Nanobody substitutions against a glutaredoxin family protein

The target was a glutaredoxin family protein from Caballeronia glathei.

Target sequence: MMASAPLKLYGRAWCHLCDDLRAGLEPIAAEFGVGIEWIDIDSDADPALVARYDERVPVLVLDGVELCHYHLDAPRVRAALNARATSS

Starting nanobody, numbered sequentially along the chain: QVQLVESGGGLVQPGGSLRLSCAASGFTVSDGDMYWVRQAPGKGPEWLSHMYSYSGSTKYTDSVKGRFTISRDNAKNTLYLQMNSLKPDDTAVYYCVADVMLGTYRRYWGQGTQVTVSS

The two are predicted to dock like this:
């Protein structure tokens, strides 16, 4: 029915740390066959995102749990994806 | 305290050139992700160029690529925008913007400088 829930990456356009985290994340996501949902916090869709994330982006979340912010924590991301794969 | 002060705006004829300056204080300009953004009357902001922290790599939006050049002078702690082949559509307030890690990763804006391209 539905594929596994994607990694959620909260960021903004024209953001160096966001670009770097996304670039490092893409090969890991591909390795595990997991999508990445990009969420631009500056969009008009949800003004609460700016209040929550303005000084924290980029923030990486899986299944409602923050895995890292500012910089990719590749070991933690891999561990979370492995744990999800074995528990399903 | 982070401060960004733009200068160099003015009135110029189509086809002309201007160089904008952005004097930075409160941080070392090479440690910041530096941007130029413009806002024309009644329009939203348009992000023009990014100079990446440390490496100094550059990125441009298509509308200015080949005509505008972002640069920095670390000794003067100053960011520049060289604008060539100016067109009436380039008329806007131009802002210097910086993303700087000082405890948290924050975005700072200058006051803006007016550029008017008109016959």
């Amino acid at each position: 029915m539905m594929a596994s829930a994607p990694l959620k990456l909260y960021g903004r356009a024209w953001c160096h740390l966001c670009d770097d985290l996304r670039a490092g994340l893409e090969p890991i996501a591909a390795e595990f066959g997991v999508g990445i949902e990009w969420i631009d916090i500056d969009s008009d869709a949800d003004p609460a995102l700016v209040a929550r994330y303005d000084e924290r982006v980029p923030v990486l979340v899986l299944d409602g749990v923050e895995l890292c912010h500012y910089h990719l924590d590749a070991p933690r991301v891999r561990a979370a994806l492995n744990a999800r794969a074995t528990s399903s | 305290q982070v401060q960004l002060v733009e200068s160099g705006g003015g009135l110029v004829q189509p086809g002309g050139s201007l160089r904008l300056s952005c004097a930075a204080s409160g941080f070392t300009v090479s440690d910041g992700d530096m941007y130029w953004v413009r806002q024309a009357p009644g329009k939203g902001p348009e992000w023009l160029s990014h100079m990446y922290s440390y490496s100094g790599s550059t990125k441009y939006t298509d509308s200015v690529k080949g005509r505008f050049t972002i640069s920095r002078d670390n000794a003067k702690n100053t960011l520049y925008l060289q604008m060539n082949s100016l067109k009436p559509d380039d008329t806007a307030v131009y802002y210097c913007v910086a993303d700087v890690m000082l405890g948290t990763y924050r975005r700072y804006w200058g006051q803006g400088t007016q550029v008017t391209v008109s016959s």

All structures and binding effects described here were computed, and none was measured.

The first candidate combined D33→R and Y35→F in the nanobody's CDR1. D33 had packed against and hydrogen-bonded to target H16, while Y35 lay against target W14 and hydrogen-bonded to its backbone. The pair was computed to be strongly unfavorable. No reliable pose emerged, and the effects of the charge reversal and the lost hydroxyl could not be separated.

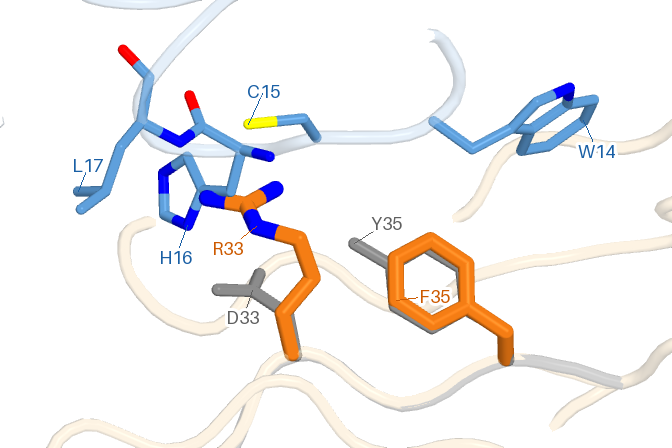
D33→R and Y35→F overlaid on the earlier pose near target W14 and H16, with old side chains gray, new ones orange and target residues blue. Dashes in these pictures mark polar contacts in a single prediction; a bond that most other predictions lack is treated as absent in the text.

Y52→H changed a CDR2 residue that rested on target H16. It underperformed the starting design in silico. The histidine kept that packing and added a hydrogen bond to H16, but binder D33 lost its own, suggesting that one polar contact had merely displaced another.

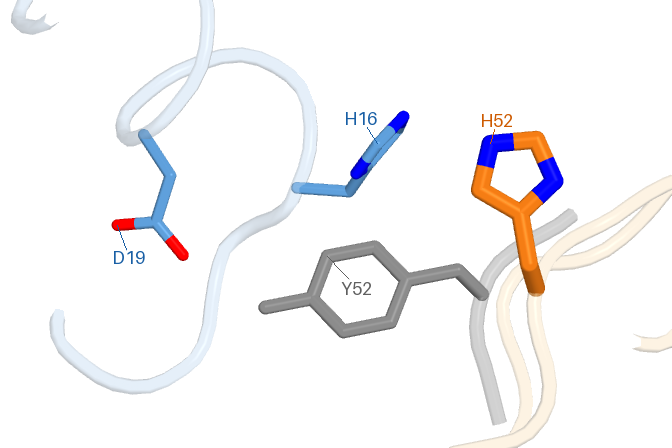
Y52→H beside target H16 and D19.

Y52→T was paired with Y105→D in CDR3. Y52 had touched target H16, and Y105 had packed against target L17 and Y70, with its backbone hydrogen-bonded to Y70. The predicted effect was strongly negative, leaving no dependable pose. Replacing both rings with small polar groups may have removed too much packing surface.

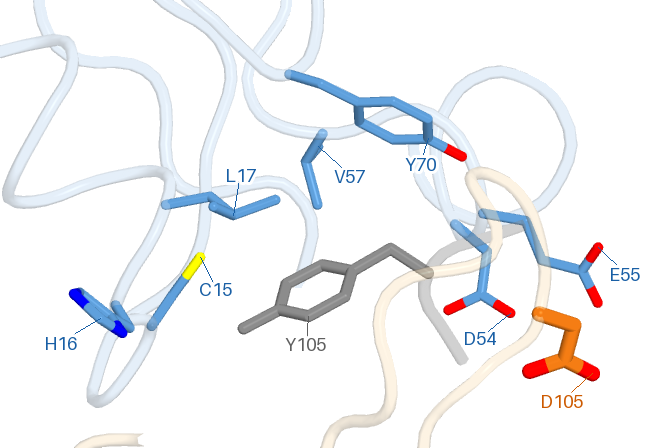
Y105→D overlaid on the earlier pose near target L17, E55 and Y70.

R107→K altered a CDR3 arginine that hydrogen-bonded to the backbone of target W14 and sat near the like-charged target R12. This candidate underperformed badly in silico and could not be placed with confidence. Lysine preserved the charge, so arginine's reach or its flat, hydrogen-bonding guanidinium group probably mattered.

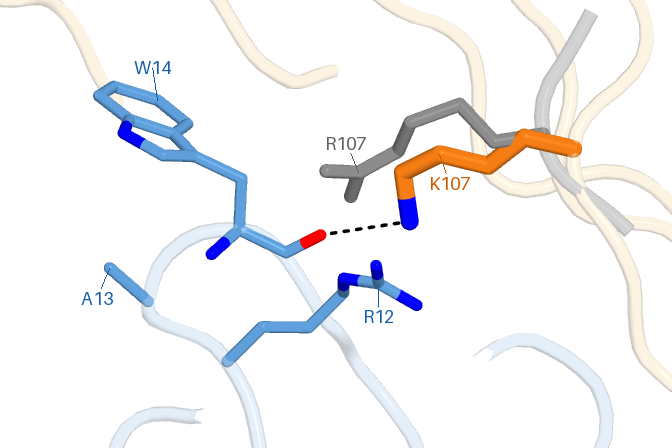
R107→K near target R12, A13 and W14.

Y52→K and R107→K together replaced the ring on target H16 and the arginine bonded to target W14's backbone. The combination was computed to be highly unfavorable, with an uncertain pose. R107→K had done the same alone, so little could be learned about lysine at 52.

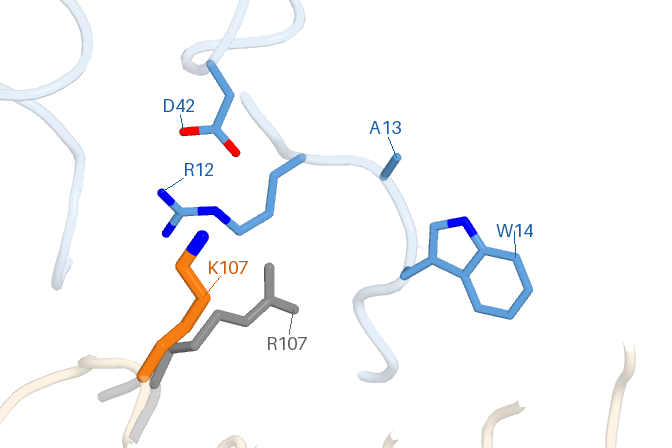
R107→K overlaid on the earlier pose near target R12, A13 and W14.

In CDR3, D99→K accompanied Y105→L. D99 had only grazed target W14 and C15, whereas Y105 lay against target L17 and Y70. The predicted effect was negative and large. With no trustworthy pose, either the reversed charge or the missing ring could have been responsible.

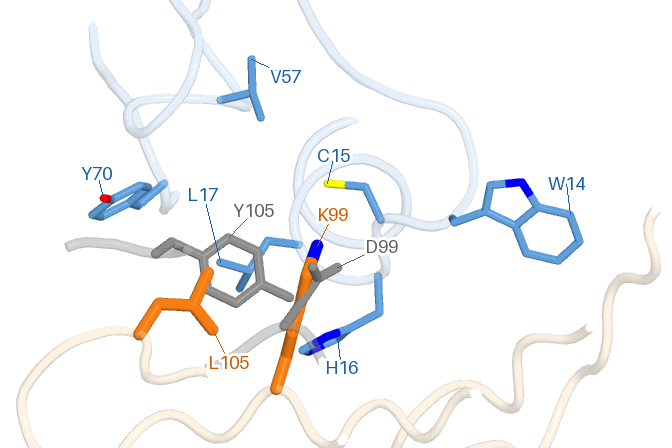
Y105→L and D99→K near target W14, C15, L17 and Y70.

Y105→F and R106→Q changed the tyrosine on target L17 and Y70 and the neighboring arginine, which packed against target E55 and formed a salt bridge with it. The candidate underperformed by a wide margin in silico, and its placement was unresolved. Neutral glutamine could not preserve the ion pair, a plausible cause, although the tyrosine hydroxyl was also gone.

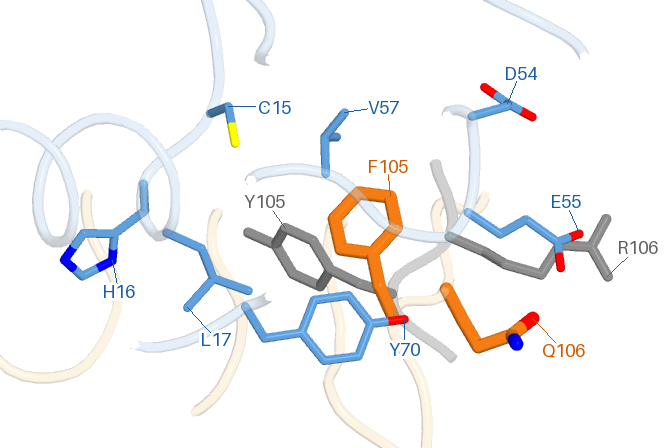
Y105→F and R106→Q near target L17, E55 and Y70.

G32→A and Y35→I were made in CDR1. G32 had no stable contact with the target, while Y35 packed on target W14 and bonded to its backbone. The pair was computed to be strongly favorable and became the current lead. I35 kept the packing without the hydrogen bond, and binder framework residue W47 gained contact with target A13. A smaller nonpolar side chain may have let the surfaces settle closer. A32 made no stable contact either, but it could have contributed by stiffening the loop.

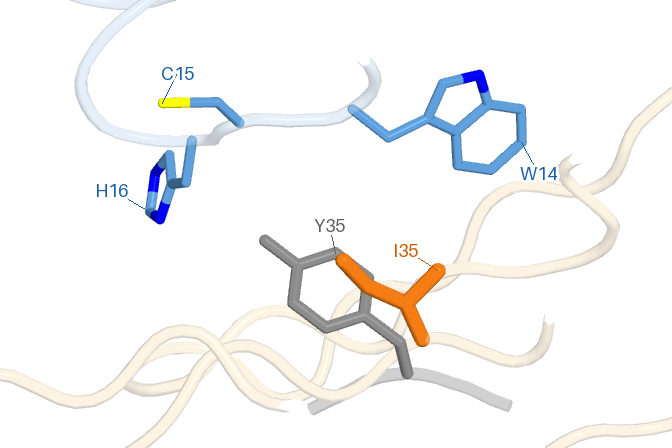
Y35→I beside target W14, C15 and H16.

R106→G removed the side chain that lay against target E55 and paired with its charge. Relative to the current lead, the predicted effect was sharply negative. Glycine made no lasting contact, and binder Y105 shifted from target L17 toward R12, E55 and V57. Binder T104 lost its hydrogen bond to E55, and binder I35 left target W14. The arginine therefore seemed to anchor more of the interface than its own contacts.

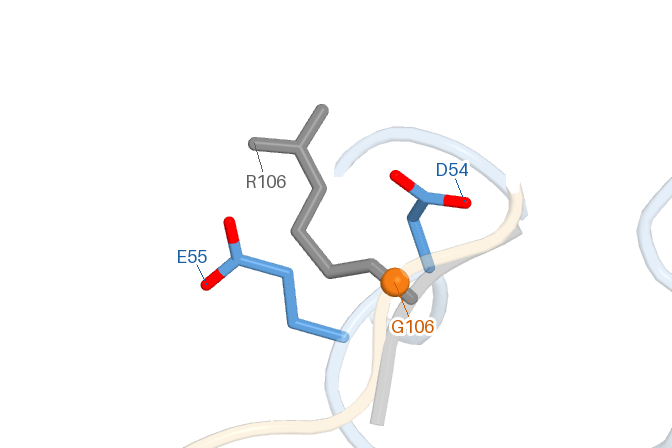
R106→G beside target D54 and E55.

D33→S and Y105→D replaced the aspartate bonded to target H16 and the ring on target L17 and Y70. They were computed to be very unfavorable, and no credible pose was found. A carboxylate would probably suit that largely nonpolar patch poorly, though Y105→D was never tested alone.

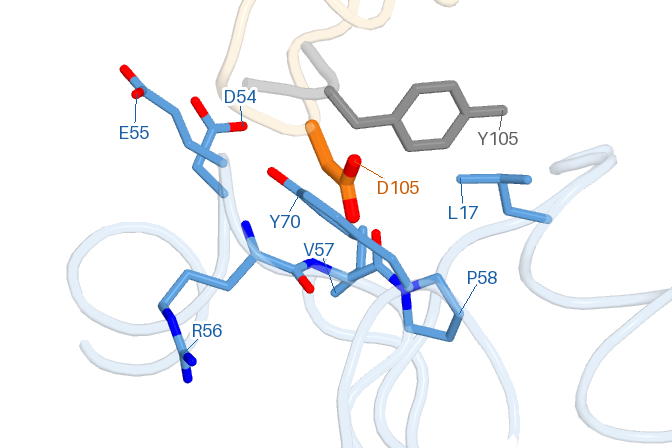
Y105→D overlaid on the earlier pose near target L17, E55, V57 and Y70.

Y105→M and R106→D changed the residues contacting target L17 and Y70 and target E55, respectively. In silico, this candidate greatly underperformed the current lead and lacked a well-defined pose. Aspartate would face E55 with a like charge, so repulsion was a reasonable explanation, with methionine's share unknown.

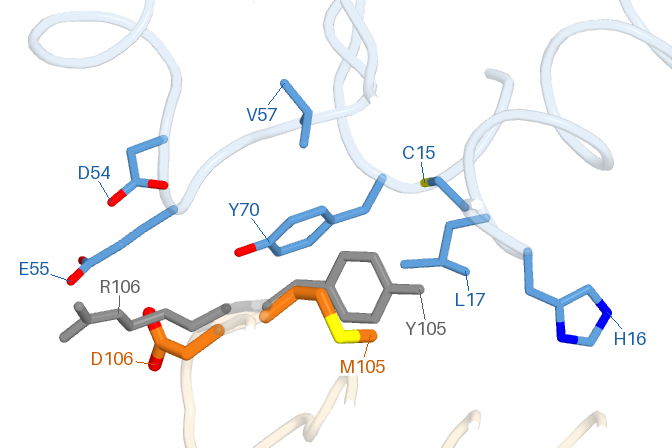
Y105→M and R106→D near target L17, E55 and Y70.

I35→S came with T104→S. I35 had rested on target W14, and T104 in CDR3 had hydrogen-bonded to target E55. The predicted effect was negative. S104 retained the bond, but S35 no longer held W14, and binder W47 lost target A13. The contacts pointed to reduced nonpolar packing at 35, without isolating it.

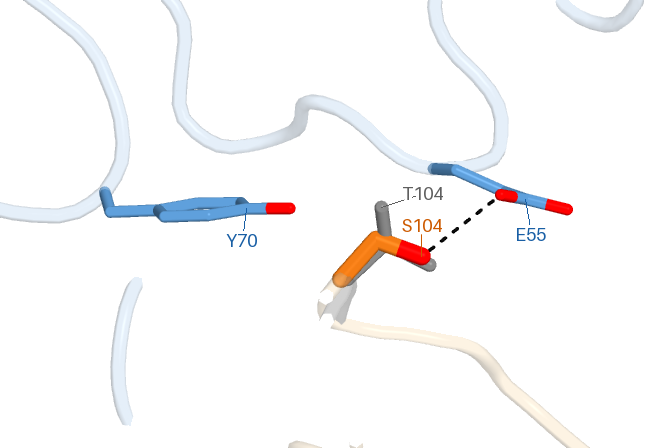
T104→S beside target E55 and Y70.

I35→E put an acid in place of the isoleucine against target W14. The substitution was computed to be markedly unfavorable and gave no reliable pose. Burying a charge beside the tryptophan would probably cost hydration with little in return.

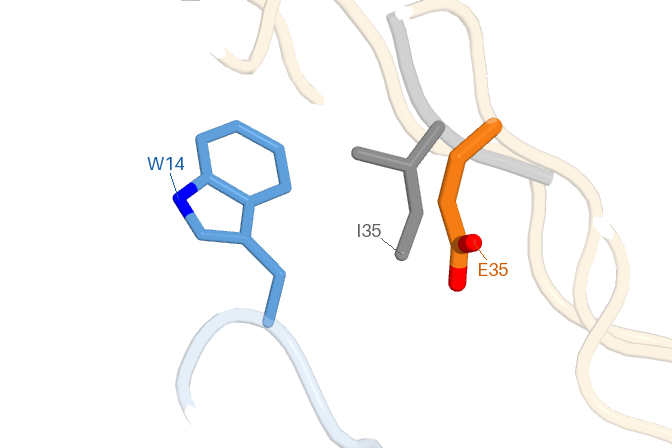
I35→E beside target W14.

K59→I changed a CDR2 lysine that also lay against target W14. It underperformed the current lead in silico. Isoleucine still packed on W14, so the contacts did not explain the decline.

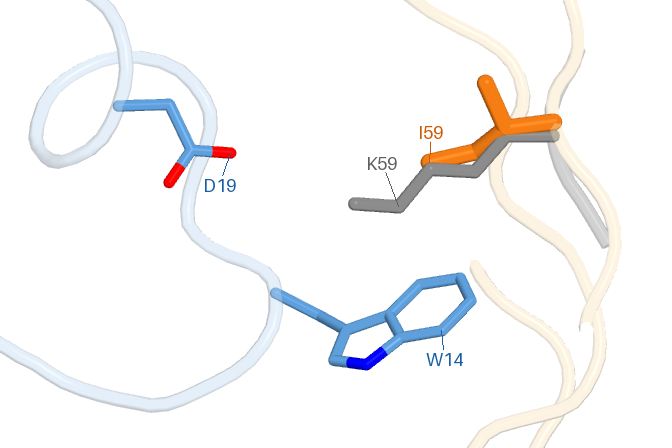
K59→I near target W14 and D19.

Y52→S and M101→I replaced residues touching target H16 and Y70, respectively. Their predicted effect was strongly negative. S52 still touched H16, now joined by binder H50, while I101 in CDR3 met target L17 instead of Y70. Binder I35 lost target W14, and binder T104 lost its bond to target E55. Either substitution might have shifted the fit.

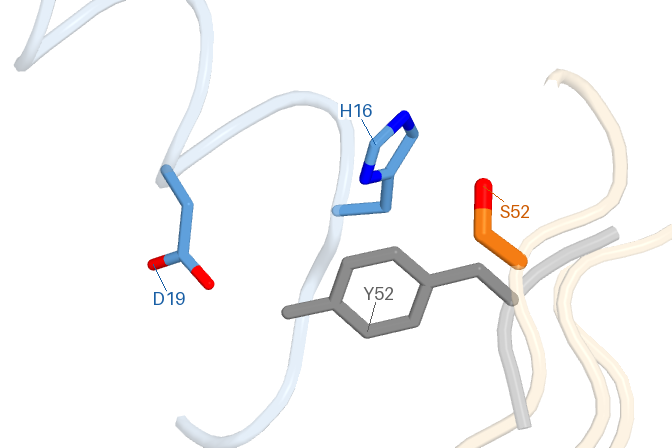
Y52→S beside target H16 and D19.

Y105→H exchanged the ring that packed on target L17 and Y70 and whose backbone bonded to Y70. This candidate outperformed the current lead in silico and replaced it. Histidine preserved those contacts and added a hydrogen bond to the backbone of target V57. The likely advantage was a compact ring that could pack while offering a well-placed polar nitrogen.

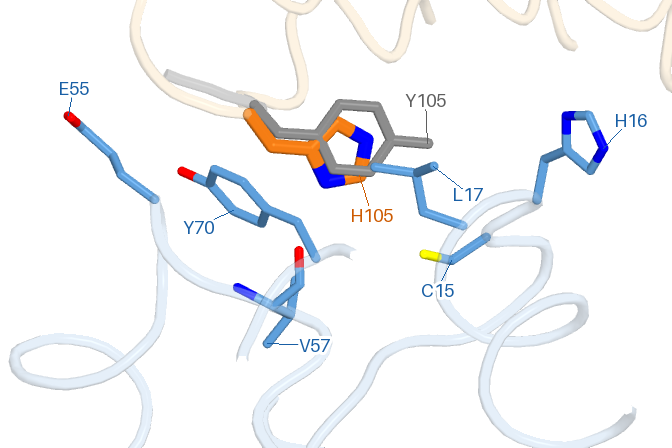
Y105→H near target L17, V57 and Y70.

I35→M and Y52→L changed residues packed against target W14 and H16, respectively. The pair was computed to be favorable and became the current lead. Both new side chains kept their partners, although binder D33 lost its packing and hydrogen bond with H16. Flexible methionine and nonpolar leucine may have fitted the rings better, but the contacts neither explained the gain nor assigned it to one substitution.

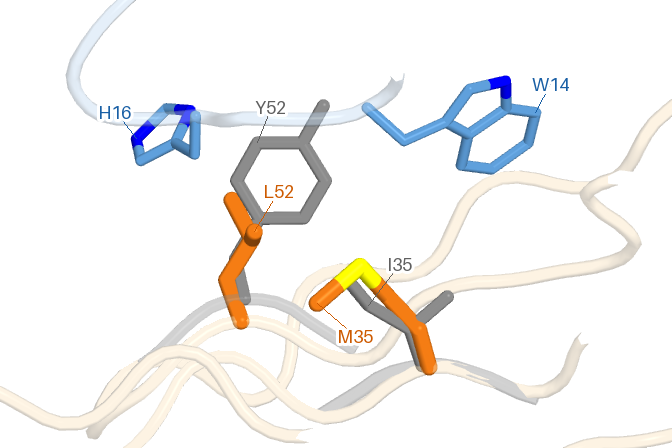
Y52→L and I35→M near target W14 and H16.

The best design overall carried G32→A, Y35→M, Y52→L and Y105→H. It far outperformed the starting nanobody in silico, and its interface was predicted with confidence.

Final sequence: QVQLVESGGGLVQPGGSLRLSCAASGFTVSDADMMWVRQAPGKGPEWLSHMLSYSGSTKYTDSVKGRFTISRDNAKNTLYLQMNSLKPDDTAVYYCVADVMLGTHRRYWGQGTQVTVSS

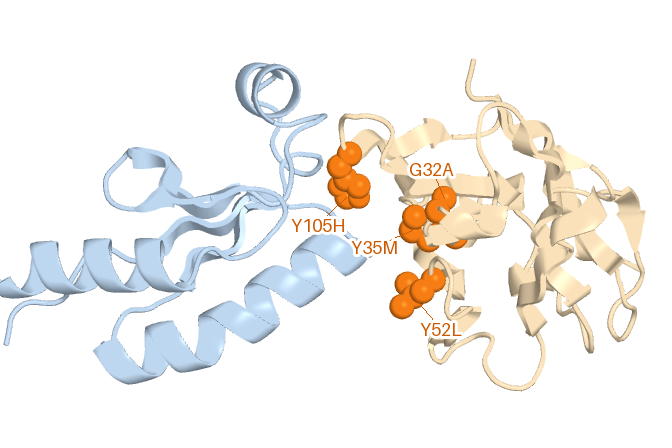
The final complex, with the target pale blue, the binder pale orange and side chains that differ from the start as orange spheres.

The predictions favored enclosing target W14 with binder residues M35, W47, H50 and K59. Position 35 did best with a medium-sized nonpolar side chain, isoleucine or methionine, while glutamate and a serine-containing candidate fared worse. Lysine was preferred over isoleucine at 59. Against target H16, leucine at 52 was part of the best design, candidates with serine, threonine, lysine or histidine there all lost ground, and the bond from binder D33 was dispensable in the final combination.

In CDR3, the predictions favored histidine at 105, packing on target L17 and Y70 and bonding to the V57 backbone, with M101 also covering Y70. Target E55 was best served by a hydroxyl at 104 and arginine at 106. Arginine at 107 bonded to the backbone of target A13 and W14 and was preferred despite the nearby target R12. The changes to avoid for predicted binding were an acid at 35, loss of arginine at 106 and even the conservative lysine at 107. Non-aromatic residues at 105 also looked risky, although they were only tried alongside other substitutions.